Substitutions in a minibinder against an Aeromonas DUF4145 protein

A surface that mixes charged side chains with serines and small hydrophobic patches poses a chemical problem: a binder has to cover the greasy parts while compensating any polar group that it strips of water. The target here, a DUF4145 domain-containing protein from Aeromonas, presented such a surface across its helices and a loop near the start of the chain.

Target sequence: MNKECNTVFDTDFVSVFGTKIANLYKEAIEYQRVLPDVSLTRFRQILELWCAELAKKNNLNGTDDLTLRDFIDFLYSERIFNRDVKDKLHKVRQFANNAVHANKELSHDTQRNELISTFVKTRSLFSSLLNLITHD

Starting minibinder, 91 residues: SKEFKKLLKELINMLSELVELLEKADKKDKKLKKKAIKAYKKFKKINKKFDKIVDDIFSSDDSDSDFDDEELLLEKYEAQDKVEKLFKKLQ

Modelled complex:
Amino acid sequence: MNKECNTVFDTDFVSVFGTKIANLYKEAIEYQRVLPDVSLTRFRQILELWCAELAKKNNLNGTDDLTLRDFIDFLYSERIFNRDVKDKLHKVRQFANNAVHANKELSHDTQRNELISTFVKTRSLFSSLLNLITHD
Amino acid sequence: SKEFKKLLKELINMLSELVELLEKADKKDKKLKKKAIKAYKKFKKINKKFDKIVDDIFSSDDSDSDFDDEELLLEKYEAQDKVEKLFKKLQ
């Protein structure tokens, strides 16, 4: 009932962007200890869908061929968000991409722990970004 | 780093208190519900500081991780997710 009770729950914030993003976010959290590379892949999908939703809401076309990097830059060039949001989105994108560069010389447990660490950092950075968007 | 770790531990302790209050709360126990809401507002104020620190780290080009305490960060979010579920049962 109290709007203040909902302001720290990033899982509530993402639901305003649709059921598909909310389900991917729940999956990413669910897998974080067992399959953190899957969790990070889901986060890249979340970012892509989020950018697509922003483009749709602002009647922007011609985005289907863009990489996530170019999509974020395009939305910034269209004044959809400011430089701080753009920079934070690029940092989240970079963290989510690090899953593909795991050092294969490390033990499986060490690789998984590094990916878990990367995921929780990615979530923390994205949650702070959501706070900026939903409370301004 | 020591200050961030202390903040994480403080947040985890506040979330643990919230879980205890919310698990005891009955929909008809107005006193206990008010106590849980007050504890949540206090947690929210401290969590705003945490979000600011994460934001400041993200804005810095010093890419060294202050996330040496990744297990504590994970514990914080797992406790926060549990609090969310419990609040939704009361509402």

All structures and effects were computed by comparing predicted complexes, and none was measured. Each step tested a substitution against the parent sequence, meaning the best design up to that point, and only improvements were carried forward.

The first step was Y77F. Tyr77, on the binder's third helix, lay against the target's Arg123 and Ser124. This substitution was predicted to weaken binding. Phe77 kept both contacts and also reached the target's Val120, so lost packing did not explain the result. The missing hydroxyl may have suited these polar surroundings better than a bare ring edge.

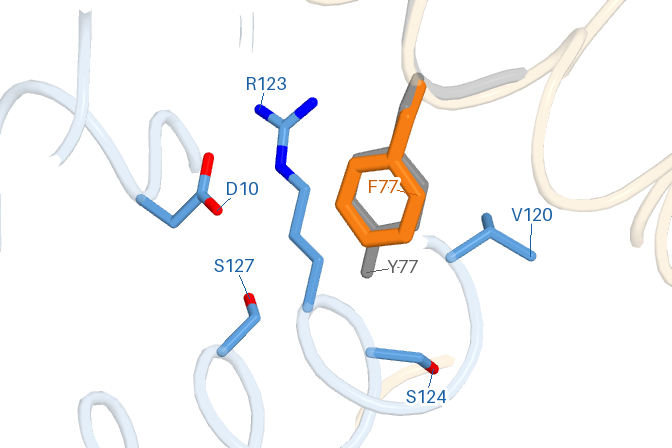
Y77F, with the old side chain in gray, the new one in orange, and target residues including Val120, Arg123 and Ser124 in blue. Only one of the repeated predictions is pictured each time, with dashes for its possible hydrogen bonds; the text counts only contacts that most of the models share.

S65T changed a binder loop residue that had no lasting contact with the target. With S65T in place, modelled binding was about the same as for the parent sequence. Thr65 also stayed free of the target, so its extra methyl group probably had nothing to act on.

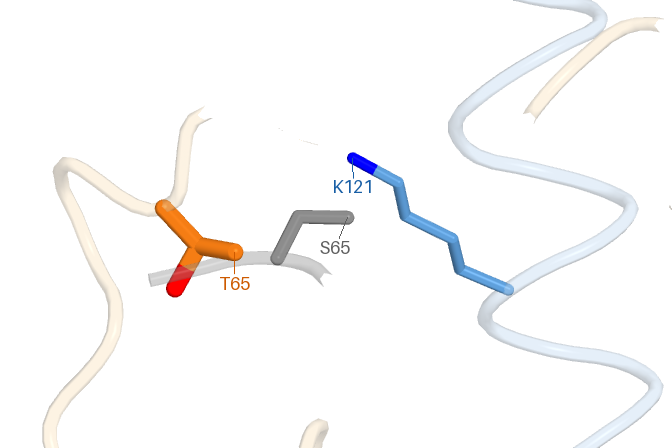
S65T, shown with the target's Lys121.

K41R altered the binder's second helix, where Lys41 formed a salt bridge with the target's Glu4. The substitution left predicted affinity essentially intact. Arg41 made the same bridge, suggesting that either positive group could serve.

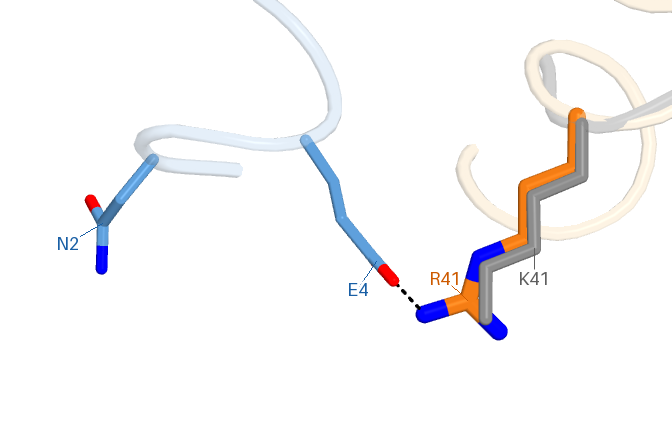
K41R, shown with the target's Asn2 and Glu4.

Y77S removed the binder ring that rested on the target's Arg123 and Ser124, leaving a short side chain with a hydroxyl. When this change was made, predicted binding went down sharply. The binder could no longer be placed reliably on the target. A hydroxyl so close to the backbone was apparently no replacement for the reach and surface of tyrosine.

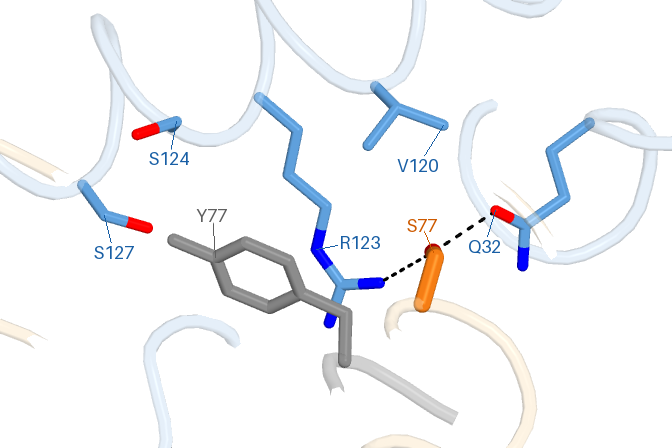
Y77S, shown with the target's Val120, Arg123 and Ser124.

D81N neutralized Asp81 on the binder's third helix, which paired with the target's Arg123 but also sat near its negatively charged Asp10. The computed outcome, relative to the parent sequence, was a large loss. No dependable arrangement of the complex emerged. Because asparagine is nearly the same size as aspartate, the attraction to Arg123 probably mattered more than any repulsion from Asp10.

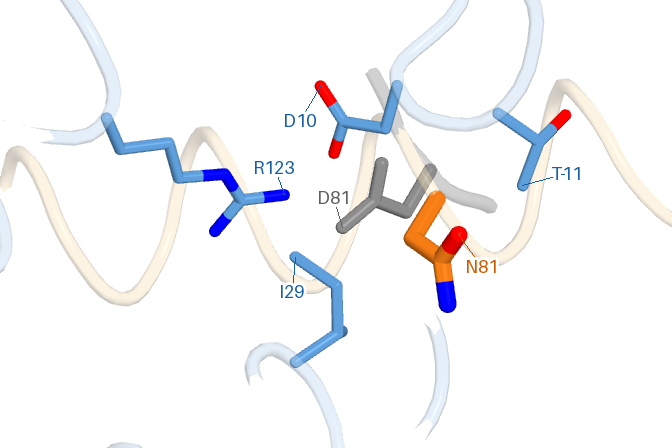
D81N, shown with the target's Asp10 and Arg123.

Y40H replaced Tyr40 on the binder's second helix, which hydrogen-bonded to the backbone of the target's Cys5 and leaned on Cys5, Val8 and Phe9. For Y40H, binding was expected to hold. His40 kept all of these except the Phe9 contact, while binder Asp55 gained a hydrogen bond to target Ser128. A smaller polar ring seemed able to do much the same job.

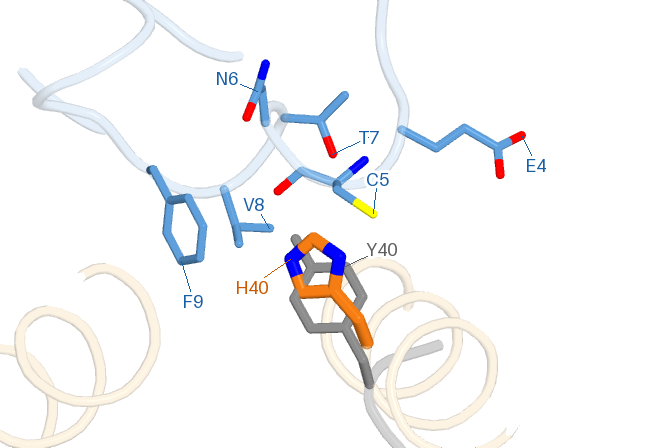
Y40H, shown with the target's Cys5, Val8 and Phe9.

V54M lengthened a side chain on the binder's second helix that sat against the target's Ser124. The change weakened predicted binding. Met54 still met Ser124, but contacts shifted elsewhere: binder Ile37 reached target Met1 and Cys5, binder Tyr40 traded target Val8 for Thr7, and binder Glu70 lost its hydrogen bond to target Ser117. The longer side chain may have nudged the binder into a poorer fit.

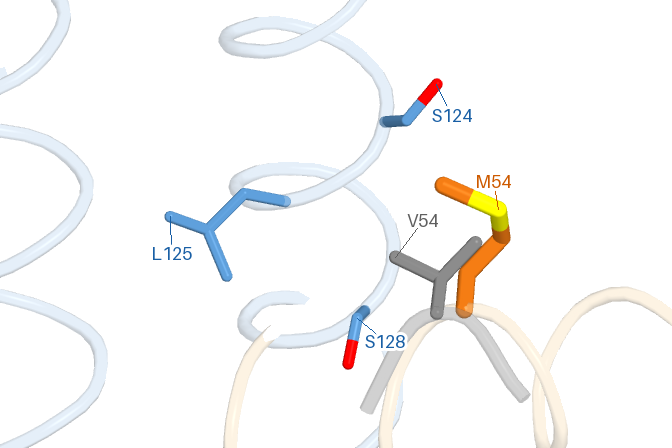
V54M, shown with the target's Ser124, Leu125 and Ser128.

E78K reversed the charge of Glu78 on the binder's third helix, a salt-bridge partner of the target's Arg33. With E78K in place, modelled binding was far weaker than for the parent sequence. The variant's position was too uncertain to assign contacts, but turning an attraction to Arg33 into a repulsion was the likely cause.

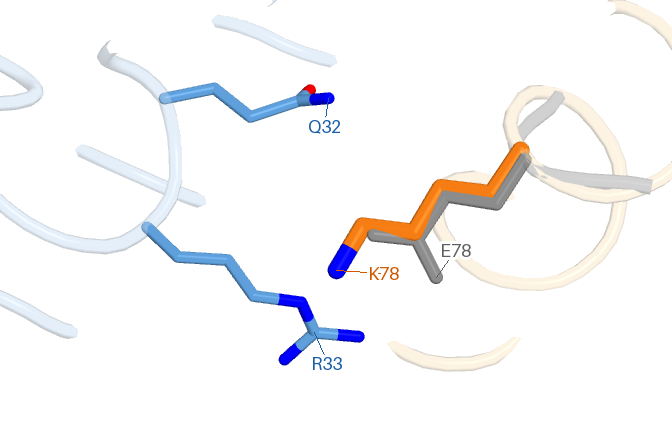
E78K, overlaid on the parent's pose, with the target's Gln32 and Arg33.

Q80N shortened Gln80 on the binder's third helix, which hydrogen-bonded to the backbone of the target's Val8 and touched its Phe9. The substitution compromised predicted affinity and left the geometry of the complex in doubt. Asparagine carries the same amide on a stem one carbon shorter, and it may have fallen short of the target's loop.

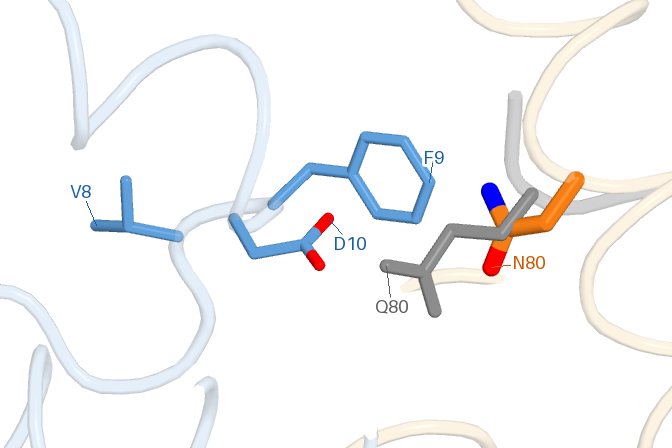
Q80N, shown with the target's Val8, Phe9 and Asp10.

Y77E put an acid where the binder's tyrosine met the target's Arg123 and Ser124. Once it was introduced, computed binding dropped steeply, and no trustworthy placement was found. Glutamate could in principle pair with arginine, but that possibility apparently did not make up for the ring.

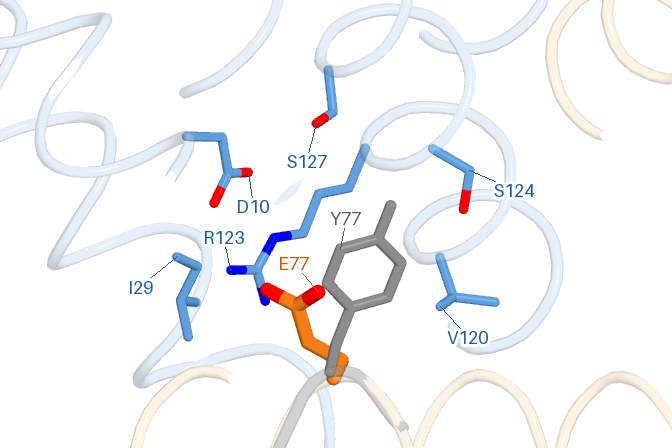
Y77E, overlaid on the parent's pose, with the target's Asp10, Arg123 and Ser124.

F58Q exchanged a ring for an amide on the binder's second helix, where Phe58 nestled against the target's Lys91 and Leu125. The predicted outcome was a heavy loss, with no well-defined complex. Leucine and the hydrocarbon stem of lysine offer a nonpolar surface, which glutamine probably covered poorly.

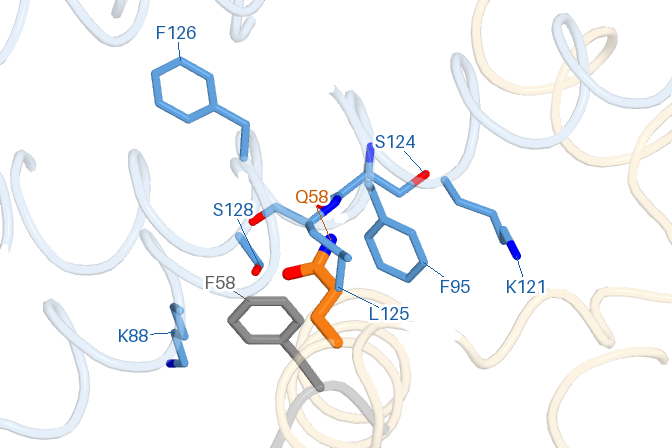
F58Q, overlaid on the parent's pose, with the target's Phe95, Lys121 and Leu125.

L73K introduced a charge on the binder's third helix, where Leu73 contacted the target's Val120 and Ser124. For L73K, binding was expected to fall a long way. The new contacts could not be read with confidence. Burying a charge against valine is costly, and the target's nearby Lys121 may have added repulsion.

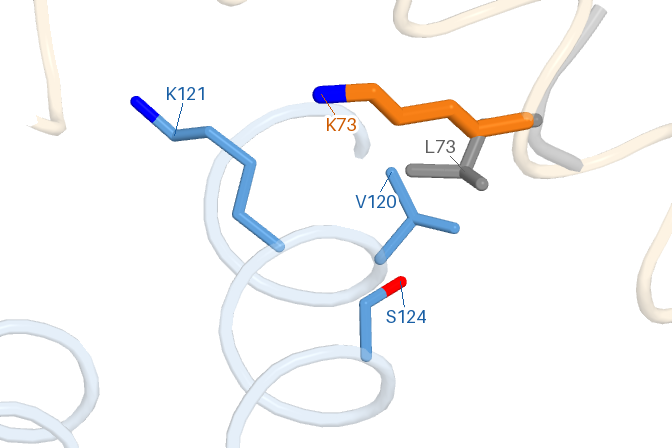
L73K, overlaid on the parent's pose, with the target's Val120, Lys121 and Ser124.

L74V changed the neighbouring binder leucine, which lay along the target's Gln32 and Arg33. This substitution severely compromised predicted affinity, and the binder had no clear seat on the target. Hydrophobicity alone seemed insufficient: valine has less reach than leucine and is also less comfortable in a helix.

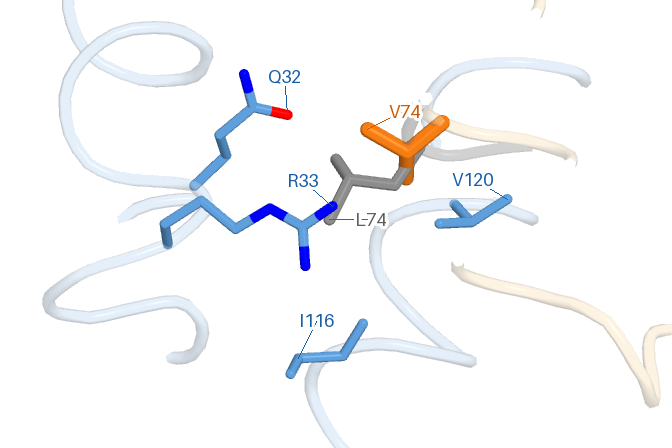
L74V, shown with the target's Gln32, Arg33, Ile116 and Val120.

Y77R swapped the binder tyrosine beside the target's Arg123 and Ser124 for a long, positive side chain. When this swap was made, modelled binding went far down. The resulting structure was unreliable, but arginine plausibly gave up the ring's fit while bringing a like charge toward Arg123.

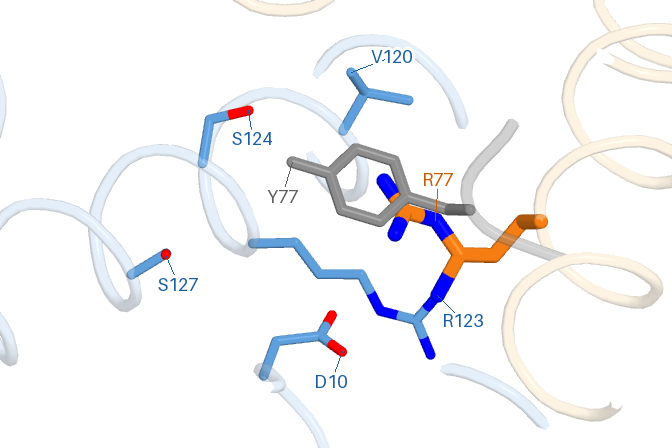
Y77R, shown with the target's Asp10, Arg123 and Ser124.

Y77L offered an aliphatic side chain in place of the same ring against the target's Arg123 and Ser124. Compared with the parent sequence, the computed result was a large loss, without a credible bound arrangement. Phenylalanine had been the least damaging replacement, so the position appeared to favor a flat aromatic ring, preferably with a hydroxyl.

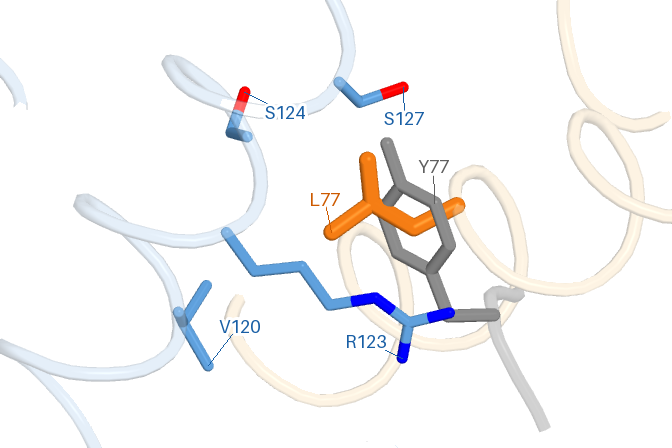
Y77L, shown with the target's Val120, Arg123, Ser124 and Ser127.

D55G removed the side chain of Asp55 on the binder's second helix, which pressed against the target's Lys88 and formed a salt bridge with it. The substitution was predicted to strengthen binding and became part of the parent sequence. Gly55 only grazed the target's Lys88, Leu125 and Ser128, but the backbone of binder Asp51 gained a hydrogen bond to Ser128, and binder Tyr40 met target Thr7. Removing bulk may have let the helix settle closer, outweighing both the lost bridge and glycine's usual cost to helix stability.

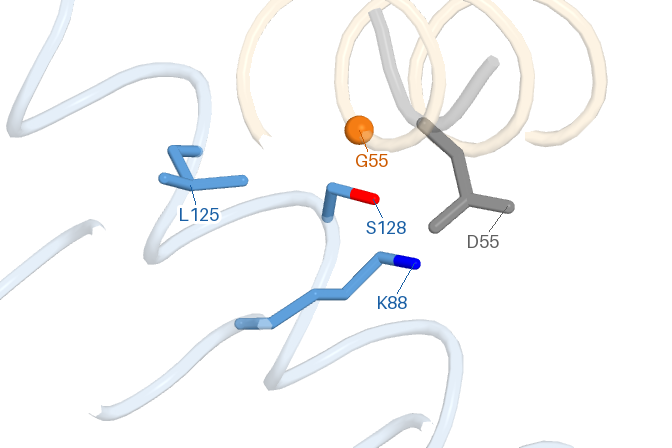
D55G, shown with the target's Lys88, Leu125 and Ser128.

S59D, made on the parent sequence carrying D55G, added an acid one turn along the helix, where Ser59 brushed the target's Lys88, Lys91 and Leu125. For S59D, binding was expected to stay level. Asp59 formed a salt bridge with Lys88 and the binder's Gly55 backbone hydrogen-bonded to target Ser128, while binder Tyr40 lost target Thr7. The bridge may have done little more than repay the water it displaced, and Ser59 was retained.

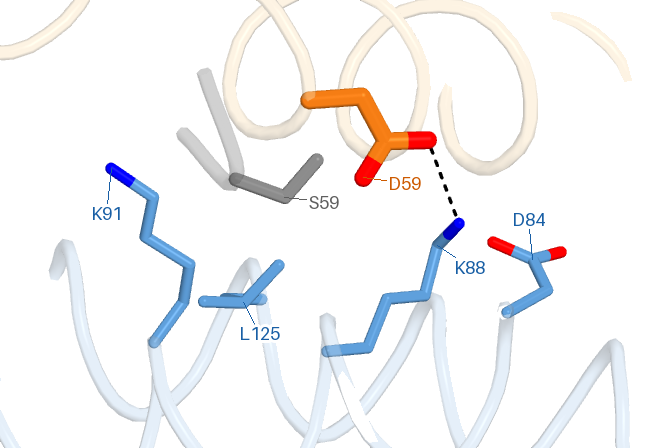
S59D, shown with the target's Asp84, Lys88 and Lys91.

E71L replaced Glu71 on the binder's third helix. It had paired with the target's Arg33 in the starting design but had no stable partner in the current parent sequence. The substitution strengthened predicted binding and was carried forward. Leu71 made only glancing contact with target Ile116, yet binder Phe67 gained packing against target Asn113 and Ser117, and binder Asp81 hydrogen-bonded to target Gln32. Meanwhile, binder Tyr40 lost a hydrogen bond to the target's Val8 backbone, and binder Glu70 lost its packing against target Lys121. The benefit was possibly indirect, through a small reseating of the helix.

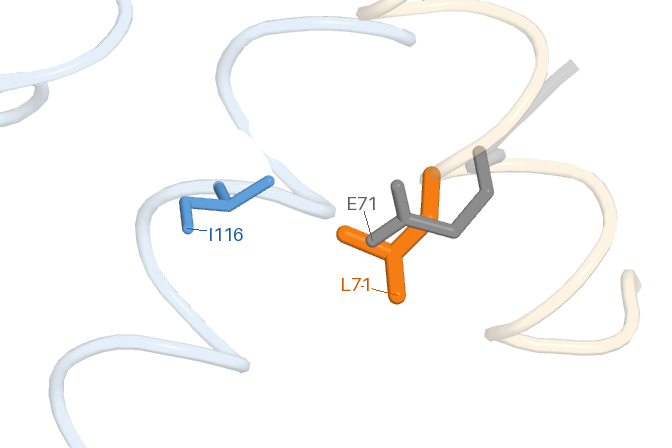
E71L, shown with the target's Ile116.

D51I was tested on D55G+E71L. Asp51, on the binder's second helix, touched the target's Ser127 and hydrogen-bonded to its Asn131 and, through the backbone, its Ser128. With D51I in place, modelled binding was about the same as for the parent sequence, so Asp51 stayed. Ile51 rested against both serines without those hydrogen bonds. Binder Lys44 gained contact with target Val8, as did binder Gln80 and Val83 with target Phe9. Binder Tyr40 left target Thr7, and binder Asp56 lost both a bridge to target Lys88 and an unfavorable approach to target Asp84. These changes presumably cancelled out.

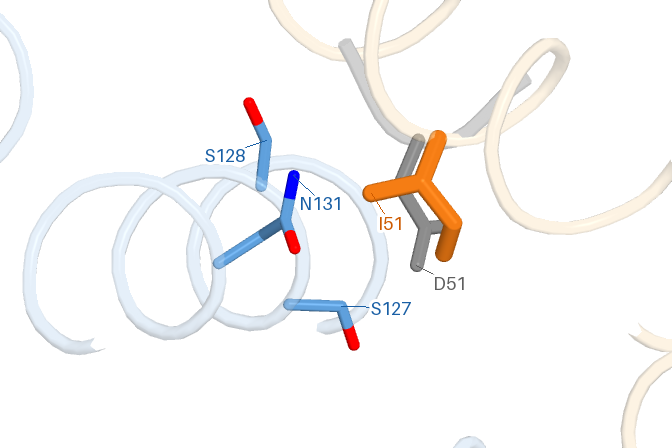
D51I, shown with the target's Ser127, Ser128 and Asn131.

The best design overall was D55G+E71L, which had a confidently modelled interface and was predicted to bind far better than the starting minibinder.

Final sequence: SKEFKKLLKELINMLSELVELLEKADKKDKKLKKKAIKAYKKFKKINKKFDKIVGDIFSSDDSDSDFDDELLLLEKYEAQDKVEKLFKKLQ

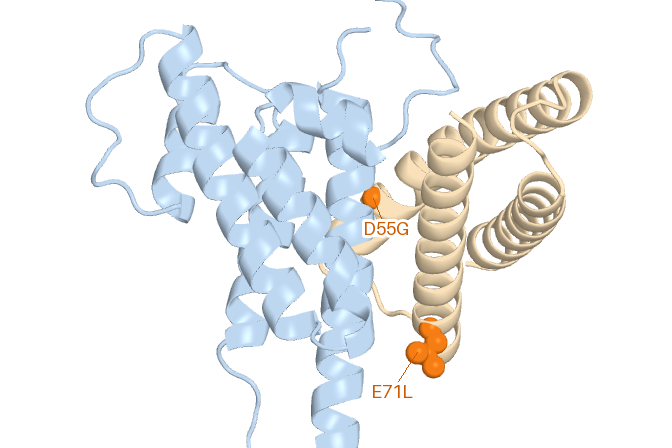
The final complex, with the target in pale blue, the binder in pale orange, and the D55G+E71L changes as orange spheres.

Taken together, the predictions favored a binder that laid aromatic and leucine side chains over the target's helical surface around Val120, Arg123, Ser124 and Leu125. Binder position 77 did best with tyrosine, which in the final complex also hydrogen-bonded to target Ser124. Phe58, Leu73 and Leu74 supplied the surrounding nonpolar cover, with compact Val54 beside them. The binder's acids Glu78 and Asp81 answered the target's Arg33 and Arg123, and position 80 favored the reach of glutamine toward the target's loop. Glycine was preferred to aspartate at binder position 55, and leucine to glutamate at 71.

The predictions argued against removing the ring at binder position 77, placing polar or charged groups at 58 or 73, shortening 74 or 80, lengthening 54, and neutralizing 81 or reversing the charge at 78. Positions 40, 41, 51, 59 and 65 tolerated the substitutions tried without benefiting from them. Salt bridges were not of equal value: those to the target's Arg33 and Arg123 from binder positions 78 and 81 appeared worth protecting, whereas near the target's Lys88, room for a close fit seemed to count for more than another charge pair.